Engineer: The target is a DUF11 domain-containing protein from Lentzea atacamensis: MTALPGQKVKFSTTVTNTGDTPLFDLRARTTTDGCNTTQGRLAPGATATADCATQAGDESGMPTSTVTATDKLGKKVETSTSVQVKVINPQLTITALWPKDRVEDGELVTITVTVGNPSAQPISDVEVAGEPAACRRTLPVLQPRERLTCTCRAAAPVNSRLTVSGAGAGNVISESAVVRIDHHTTAAETRFHRFAV

The starting nanobody, numbered sequentially along its chain, is: QVQLVESGGGLVQAGGSLRLSCAASGFTFPPVSMRWYRQAPGKEREWVAAINLIGDETYYADSVKGRFTISRDNAKNTVYLQMNSLKPEDTAVYYCNVYMYRSPYRSEEYWGQGTQVTVSA

The two are predicted to dock like this:
């Protein structure tokens, strides 16, 4: 089963009395929580169900359910099973970069926009929205760990926000980048030495 | 017209290797993302690998990481999938997928017709 970090996960455990005598005081619990079951008796060949809950951690795991019972002589018997809980954490990233050279009012500036999926799951219905409008894009999917880069042009000045959104694991997720292009002092260019041949 | 032509599929025994090619044509600039998918009989199409425009970033599904290598030749607009240590579970039709911007505001996705890879035990 699949969960977000910290999500309460519910599951059912079954236990069968494979012996030839009745069992009493049937109880079930997980490693972190109890289970909602109490049965006074479990006849030979009968099956009981225990409904349990546990809280997902930050990582995938195998929480254990333990069922105990007592035979007619008061001797305790016990069995365990594990449930696989896969933890997923869908995420998106967006960055915007532009040259820091001096620009005139109304001058077109090329903006490089990178969107990424740092998660292990695909993110579908990906959209870059906001301003500048020339930077708006749609993508059917960003695959696990994938990054895509595009360029767009906008007239200075720009003081705006781009937002990437998408769907992952049944949730809508989003992230933003600020675009601020105004008059800048031109950065000094560094001239590299000629390479030796 | 945009066209994608896959080649290099075939029958190979387990542990063997194949190299798939996908030649892309009919556009005025290179695709920004080129990807491989596969579809086994009775299963949904699954993503296998992706490569960015420059070819310096590659991405793989966990099931193929370490065995498959994606690369591209932008002069030929061709993407390759080198498949090593093949397993019977790699048996599928492999599809090339390209993603590009037709204009600054519009994106398009294209698919090839697929090439069959069969890995015998």
């Amino acid at each position: 089963m699949t969960a977000l970090p910290g999500q309460k996960v519910k599951f059912s455990t079954t236990v069968t009395n494979t012996g030839d005598t009745p069992l009493f005081d049937l109880r079930a619990r997980t490693t972190t929580d109890g289970c909602n079951t109490t049965q006074g008796r479990l006849a030979p060949g009968a099956t009981a169900t225990a409904d349990c809950a546990t809280q997902a951690g930050d990582e995938s795991g195998m929480p254990t359910s333990t069922v105990t019972a007592t035979d007619k002589l008061g001797k305790k018997v016990e069995t365990s099973t594990s449930v696989q809980v896969k933890v997923i954490n869908p995420q998106l990233t967006i960055t915007a970069l532009w040259p820091k050279d001096r620009v005139e009012d109304g001058e077109l500036v090329t903006i490089t926009v990178t969107v990424g999926n740092p998660s292990a799951q695909p993110i579908s219905d990906v959209e870059v929205a906001g301003e500048p409008a020339a930077c708006r894009r749609t993508l059917p999917v960003l695959q696990p760990r994938e990054r895509l880069t595009c360029t767009c042009r906008a007239a200075a000045p720009v003081n705006s926000r781009l937002t990437v959104s998408g769907a992952g694991a049944g949730n809508v997720i989003s992230e933003s980048a600020v675009v601020r292009i105004d008059h800048h002092t031109t950065a000094a260019e560094t001239r590299f030495h000629r390479f030796a041949v | 017209q945009v066209q994608l032509v896959e080649s290099g599929g075939g029958l190979v025994q387990a542990g063997g290797s194949l190299r798939l090619s996908c030649a892309a044509s009919g556009f005025t600039f290179p695709p920004v993302s080129m990807r491989w998918y596969r579809q086994a009989p009775g299963k949904e199409r699954e993503w296998v690998a992706a490569i960015n425009l420059i070819g310096d970033e590659t991405y793989y599904a966990d099931s193929v990481k370490g065995r498959f290598t994606i690369s591209r030749d932008n002069a030929k607009n061709t993407v390759y999938l080198q498949m090593n240590s093949l397993k019977p579970e790699d048996t599928a039709v492999y599809y090339c997928n390209v993603y590009m911007y037709r204009s600054p505001y519009r994106s398009e996705e294209y698919w090839g017709q697929g090439t069959q890879v069969t890995v015998s035990a």

Analyst: Every structure and change in binding described here is computed, not measured.

Engineer: Binder Y99, in CDR3, hydrogen-bonds to the backbone of target T138 and rests against L139, P140 and L148. True or false: Y99R would favor binding.

Analyst: False; it is predicted to disfavor binding severely. No reliable pose emerges, plausibly because a charged side chain suits that nonpolar patch poorly.

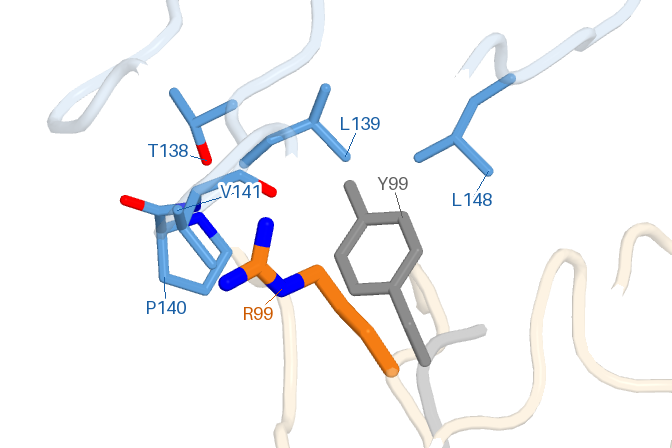
Y99R overlaid on the earlier pose near target L139, P140 and L148, with the old side chain gray, the new orange and target residues blue. Dashes in these pictures mark polar contacts in a single prediction; a bond that most other predictions lack is treated as absent in the text.

Engineer: V32, in CDR1, grazes target L148. Does V32M leave affinity intact?

Analyst: No, predicted affinity drops sharply, and the model finds no convincing complex. Methionine may be too long for this spot.

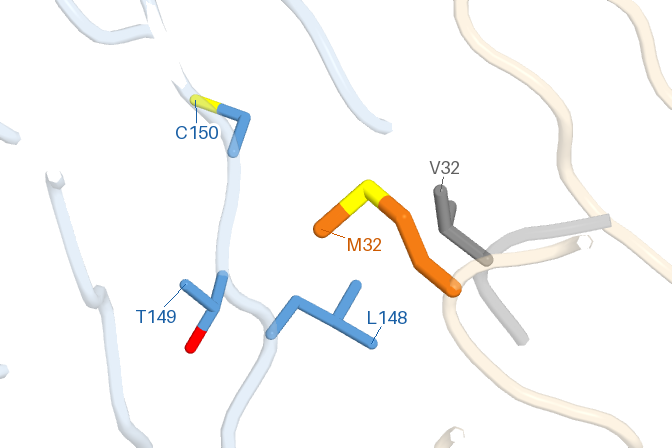
V32M beside target L148, T149 and C150.

Engineer: At that same light contact with L148, is binding worse or better with V32I?

Analyst: Neither; it is predicted to be about unchanged. Isoleucine packs against L148, and binder Y99 gains a hydrogen bond to the target's L139 backbone. A small extension that keeps valine's branching seems tolerated, but we keep V32.

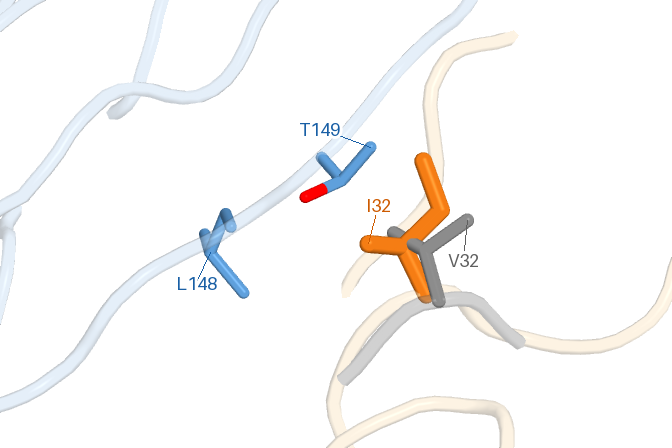
V32I beside target L148 and T149.

Engineer: R35, in CDR1, forms a salt bridge with target E146 and hydrogen-bonds to the V141 backbone. What is the expected outcome of R35K together with Y99I, at the nonpolar patch?

Analyst: Likely heavily impaired, with no trustworthy pose. Lysine keeps the charge but may not bridge both partners as arginine does, while isoleucine may fit the patch badly. Either could be responsible.

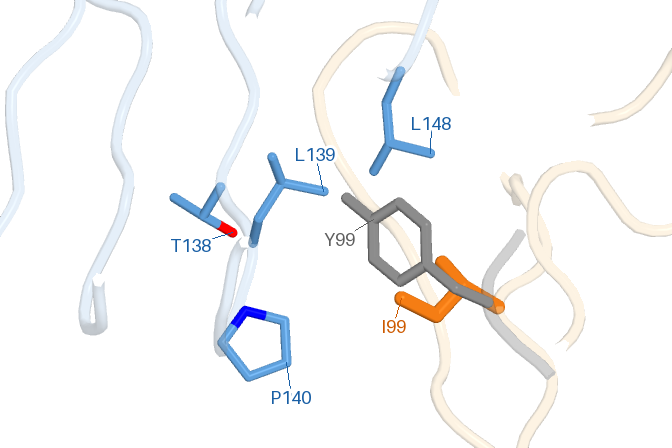
Y99I overlaid on the earlier pose near target T138, L139, P140 and L148.

Engineer: In CDR3, Y101 lies against target R137 and C150, and P104's backbone hydrogen-bonds to R137. I need a binder at least as good as the starting one. Does Y101F with P104S clear that bar?

Analyst: Yes, it is predicted to surpass it, and becomes the current lead. Both positions keep their contacts, while binder Y99 loses touch with L148, so the contacts don't explain the gain. The hydroxyl at 101 looks dispensable, but neither mutation can be credited alone.

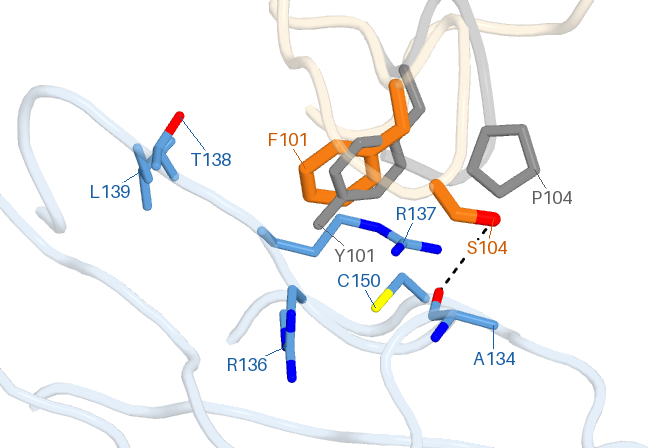
Y101F and P104S around target R136, R137 and C150.

Engineer: A50, in CDR2, only brushes target E146. Will the target be bound less tightly after A50V?

Analyst: Yes, far less tightly, by prediction, with no dependable pose. Two extra methyl groups may crowd E146 where it meets binder S33 and R35.

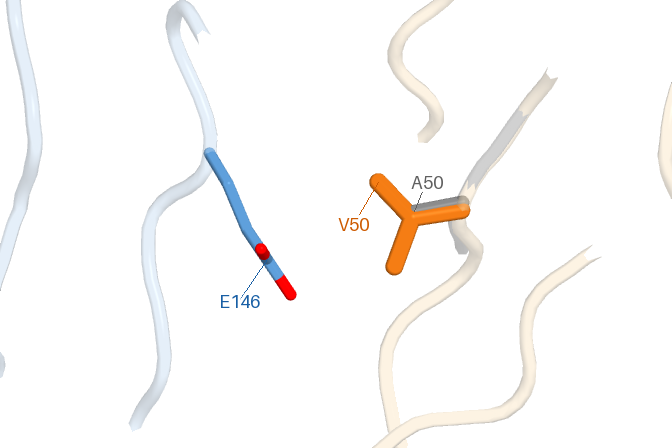
A50V next to target E146.

Engineer: S33, in CDR1, hydrogen-bonds to target E146 and touches L148; E57, in CDR2, forms a salt bridge with target R147. True or false: S33D with E57D would favor binding over the current lead.

Analyst: False; the pair is predicted to disfavor it strongly, and no credible complex forms. D33 might repel E146, and the shorter D57 might miss R147, but their effects can't be separated.

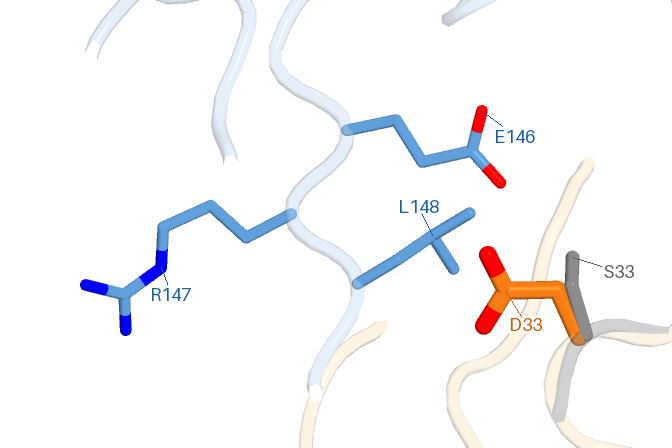
S33D overlaid on the earlier pose near target E146, R147 and L148.

Engineer: G55, in CDR2, has no persistent contact with the target. Does G55E leave affinity intact?

Analyst: Predicted affinity actually increases, so this mutant becomes the current lead. E55 and binder I54 now lean on target T149, and binder N52 gains a hydrogen bond to the R147 backbone. The benefit may come from the whole loop settling against this strand, since E55 shows no salt bridge.

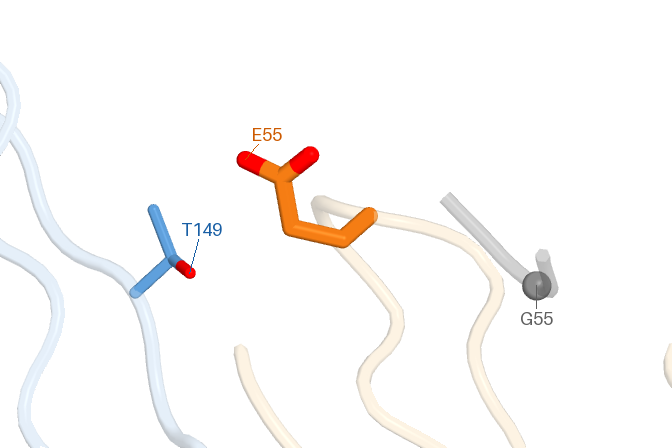
G55E near target T149, with the old binder overlaid on the new pose.

Engineer: Y59, in CDR2, lies along target R145, E146 and R147, hydrogen-bonding to the R147 backbone. S104 skims target A133, A134, R136 and R137. Is binding worse or better with Y59W plus S104Y?

Analyst: Worse, in the prediction. W59 covers the same residues, but its hydrogen bond moves to the R145 backbone, while Y104 packs against A133 and A134. Losing the R147 bond may matter, though the bulkier residue at 104 could also be responsible.

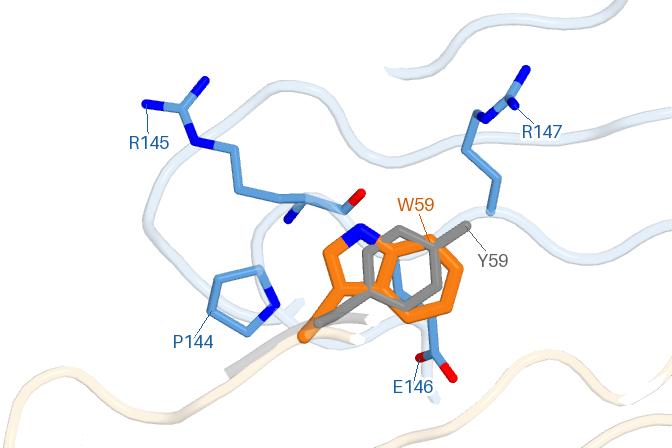
Y59W alongside target P144, R145, E146 and R147.

Engineer: S107, in CDR3, hydrogen-bonds to the target's T138 backbone. What do you expect from S107Q combined with Y59N, on the R145–R147 stretch?

Analyst: Binding is likely much impaired relative to the current lead. N59 touches only R145, bonding to its backbone. Q107 contacts R137 and hydrogen-bonds to T138, binder R35 reaches target Q143, and E55 pairs with R147. These additions may not make up for the missing ring, although Y59N isn't isolated.

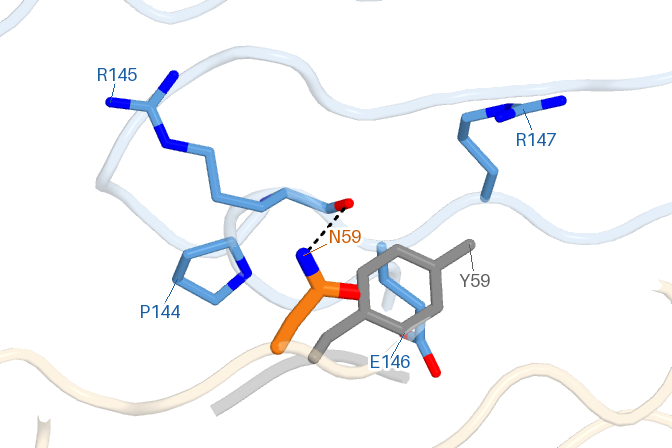
Y59N alongside target P144, R145, E146 and R147.

Engineer: Near S107 and its bond to T138, CDR3's E109 just grazes target P140. Does S107G with E109K at least match the current lead?

Analyst: No, it is predicted to fall short. G107 bonds to T138 backbone to backbone, and K109 still hardly meets P140. The contacts explain little; added loop flexibility or the charge reversal could be the cost.

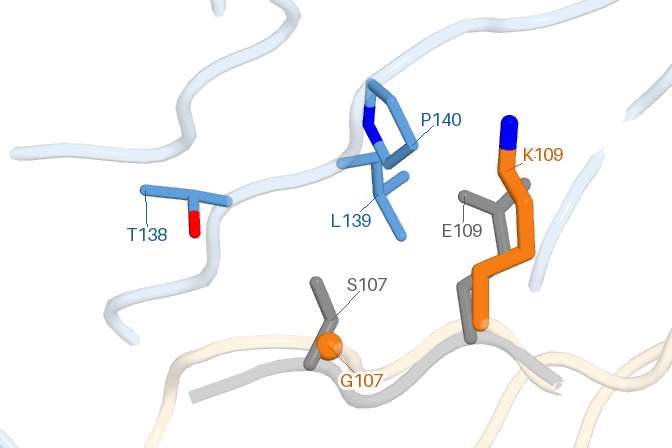
S107G and E109K near target T138, L139 and P140.

Engineer: Back to Y59, with its packing and its bond to the R147 backbone. Will the target be bound less tightly after Y59R?

Analyst: Yes, the modelled binding is far weaker, with no reliable pose. Arginine would bring positive charge near target R145 and R147. Taken together, the three replacements suggest that tyrosine's ring and hydroxyl fit this stretch particularly well.

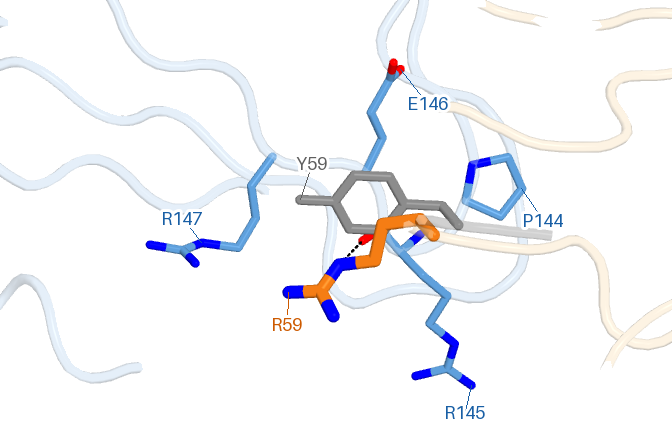
Y59R alongside target P144, R145, E146 and R147.

Engineer: Y105, in CDR3, rests on target R136, and E109 is at the edge of P140. True or false: Y105F with E109R would favor binding.

Analyst: False; it is predicted to disfavor binding. F105 leaves R136 and only brushes T138, while R109 packs against P140. Positive charge at 109 may be unwelcome near this arginine-rich surface, but this pair alone can't establish that.

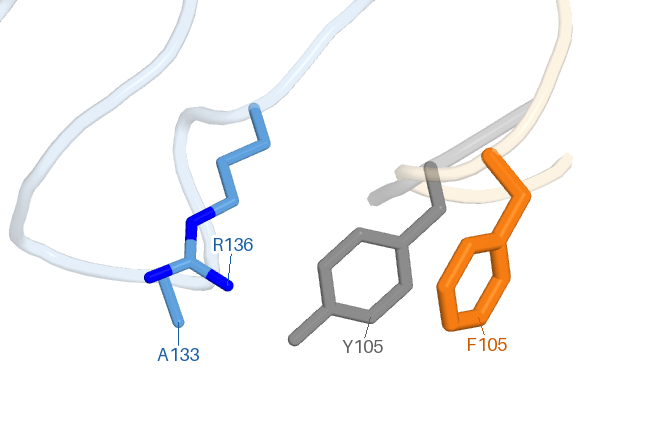
Y105F near target A133 and R136.

Engineer: V32 lightly touches target L148 and T149, and S33 hydrogen-bonds to E146. Does V32W with S33V leave affinity intact?

Analyst: No, computed affinity falls steeply. W32 finds no lasting contact, and V33 trades the E146 bond for packing on L148. Binder R35 reaches Q143 and E55 bonds to T149, but I54 loses T149. Excess bulk at 32, the missing hydroxyl at 33, or both could explain it.

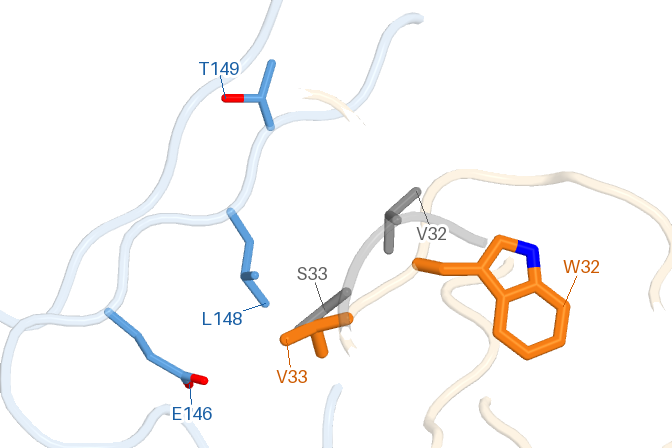
V32W and S33V near target E146, L148 and T149.

Engineer: Take Y105, resting on target R136, by itself. Is binding worse or better with Y105F?

Analyst: Neither; the prediction is about level, and we keep Y105. Phenylalanine stays on R136, so the ring seems sufficient. That points to E109R, alone or in combination, as the source of the earlier pair's loss.

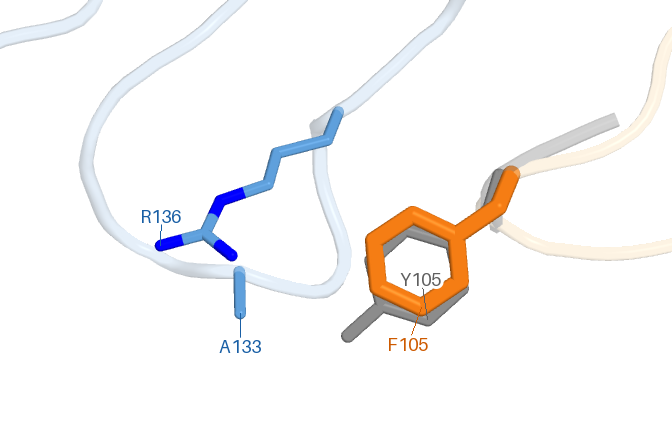
Y105F on its own near target A133 and R136.

Engineer: N52, in CDR2, hydrogen-bonds to target T149 and the R147 backbone. What is the expected outcome of N52D?

Analyst: Likely comparable to the current lead, which stays. D52 gives up R147 but packs on T149 and bonds to both its side chain and backbone. Binder S33 and A50 gain contacts with L148 and E146, respectively. Meanwhile, E57 loses its salt bridge, and Y59 loses its R145 packing and R147 bond. The gains and losses appear to cancel.

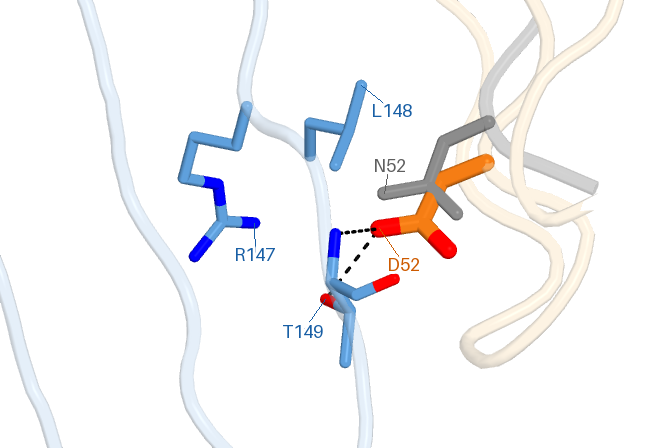
N52D beside target R147, L148 and T149.

Engineer: In the current lead, Y99 packs only against target P140. I need something at least as good. Does Y99L clear that bar?

Analyst: Yes, it is predicted to surpass the current lead and replaces it. Leucine packs against target L148 instead, suggesting that a compact nonpolar side chain suits this patch. That fits arginine's poor showing. Isoleucine branches differently and came paired with R35K, so its result is no contradiction.

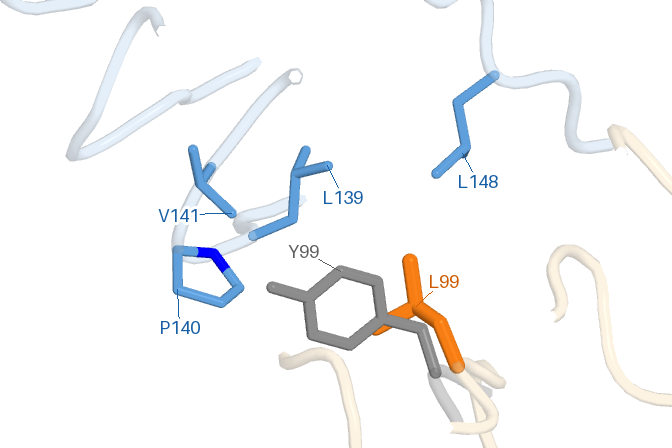
Y99L among target L139, P140, V141 and L148.

Engineer: Which design is best overall?

Analyst: That mutant, carrying G55E, Y99L, Y101F and P104S. It has a confidently modelled interface and is predicted to bind far better than the starting nanobody: QVQLVESGGGLVQAGGSLRLSCAASGFTFPPVSMRWYRQAPGKEREWVAAINLIEDETYYADSVKGRFTISRDNAKNTVYLQMNSLKPEDTAVYYCNVLMFRSSYRSEEYWGQGTQVTVSA

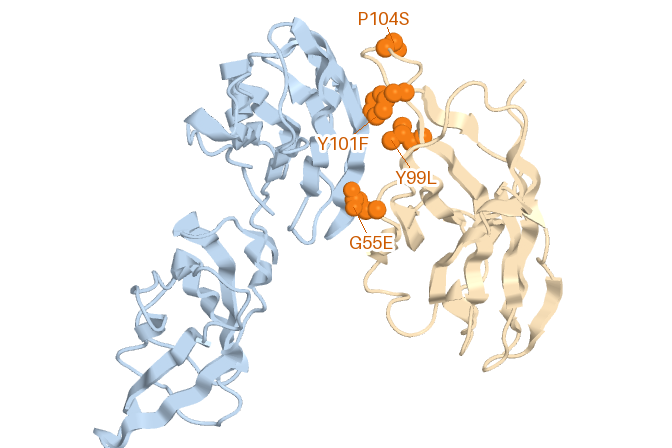
The final complex, with the target pale blue, the binder pale orange and side chains that differ from the start as orange spheres.

Engineer: What does this target want from a binder?

Analyst: The predictions favor a polar network around target V141 to R147. Binder R35 pairs with E146 and bonds to the V141 backbone, E57 pairs with R147, and tyrosine at 59 lies along R145 to R147. Framework Y37 bonds to Q143 and W47 covers Q143 and P144, though neither is varied here.

Beside that, they favor nonpolar side chains around target L148: valine or isoleucine at 32, leucine at 99, and F101, which also covers R137 and C150. N52 and I54 hold T149, and glutamate is preferred to glycine at 55, although it makes no steady contact in the final model. An aromatic ring at 105 meets R136, and S107 bonds to the T138 backbone.

They disfavor long or bulky residues at 32, enlarging A50, and arginine at 59 or 99. On weaker evidence from paired mutations, keep S33, R35 and E57, and avoid positive charge at 109. Extra contacts alone are a poor guide, since several mutants gain them without any predicted improvement in binding.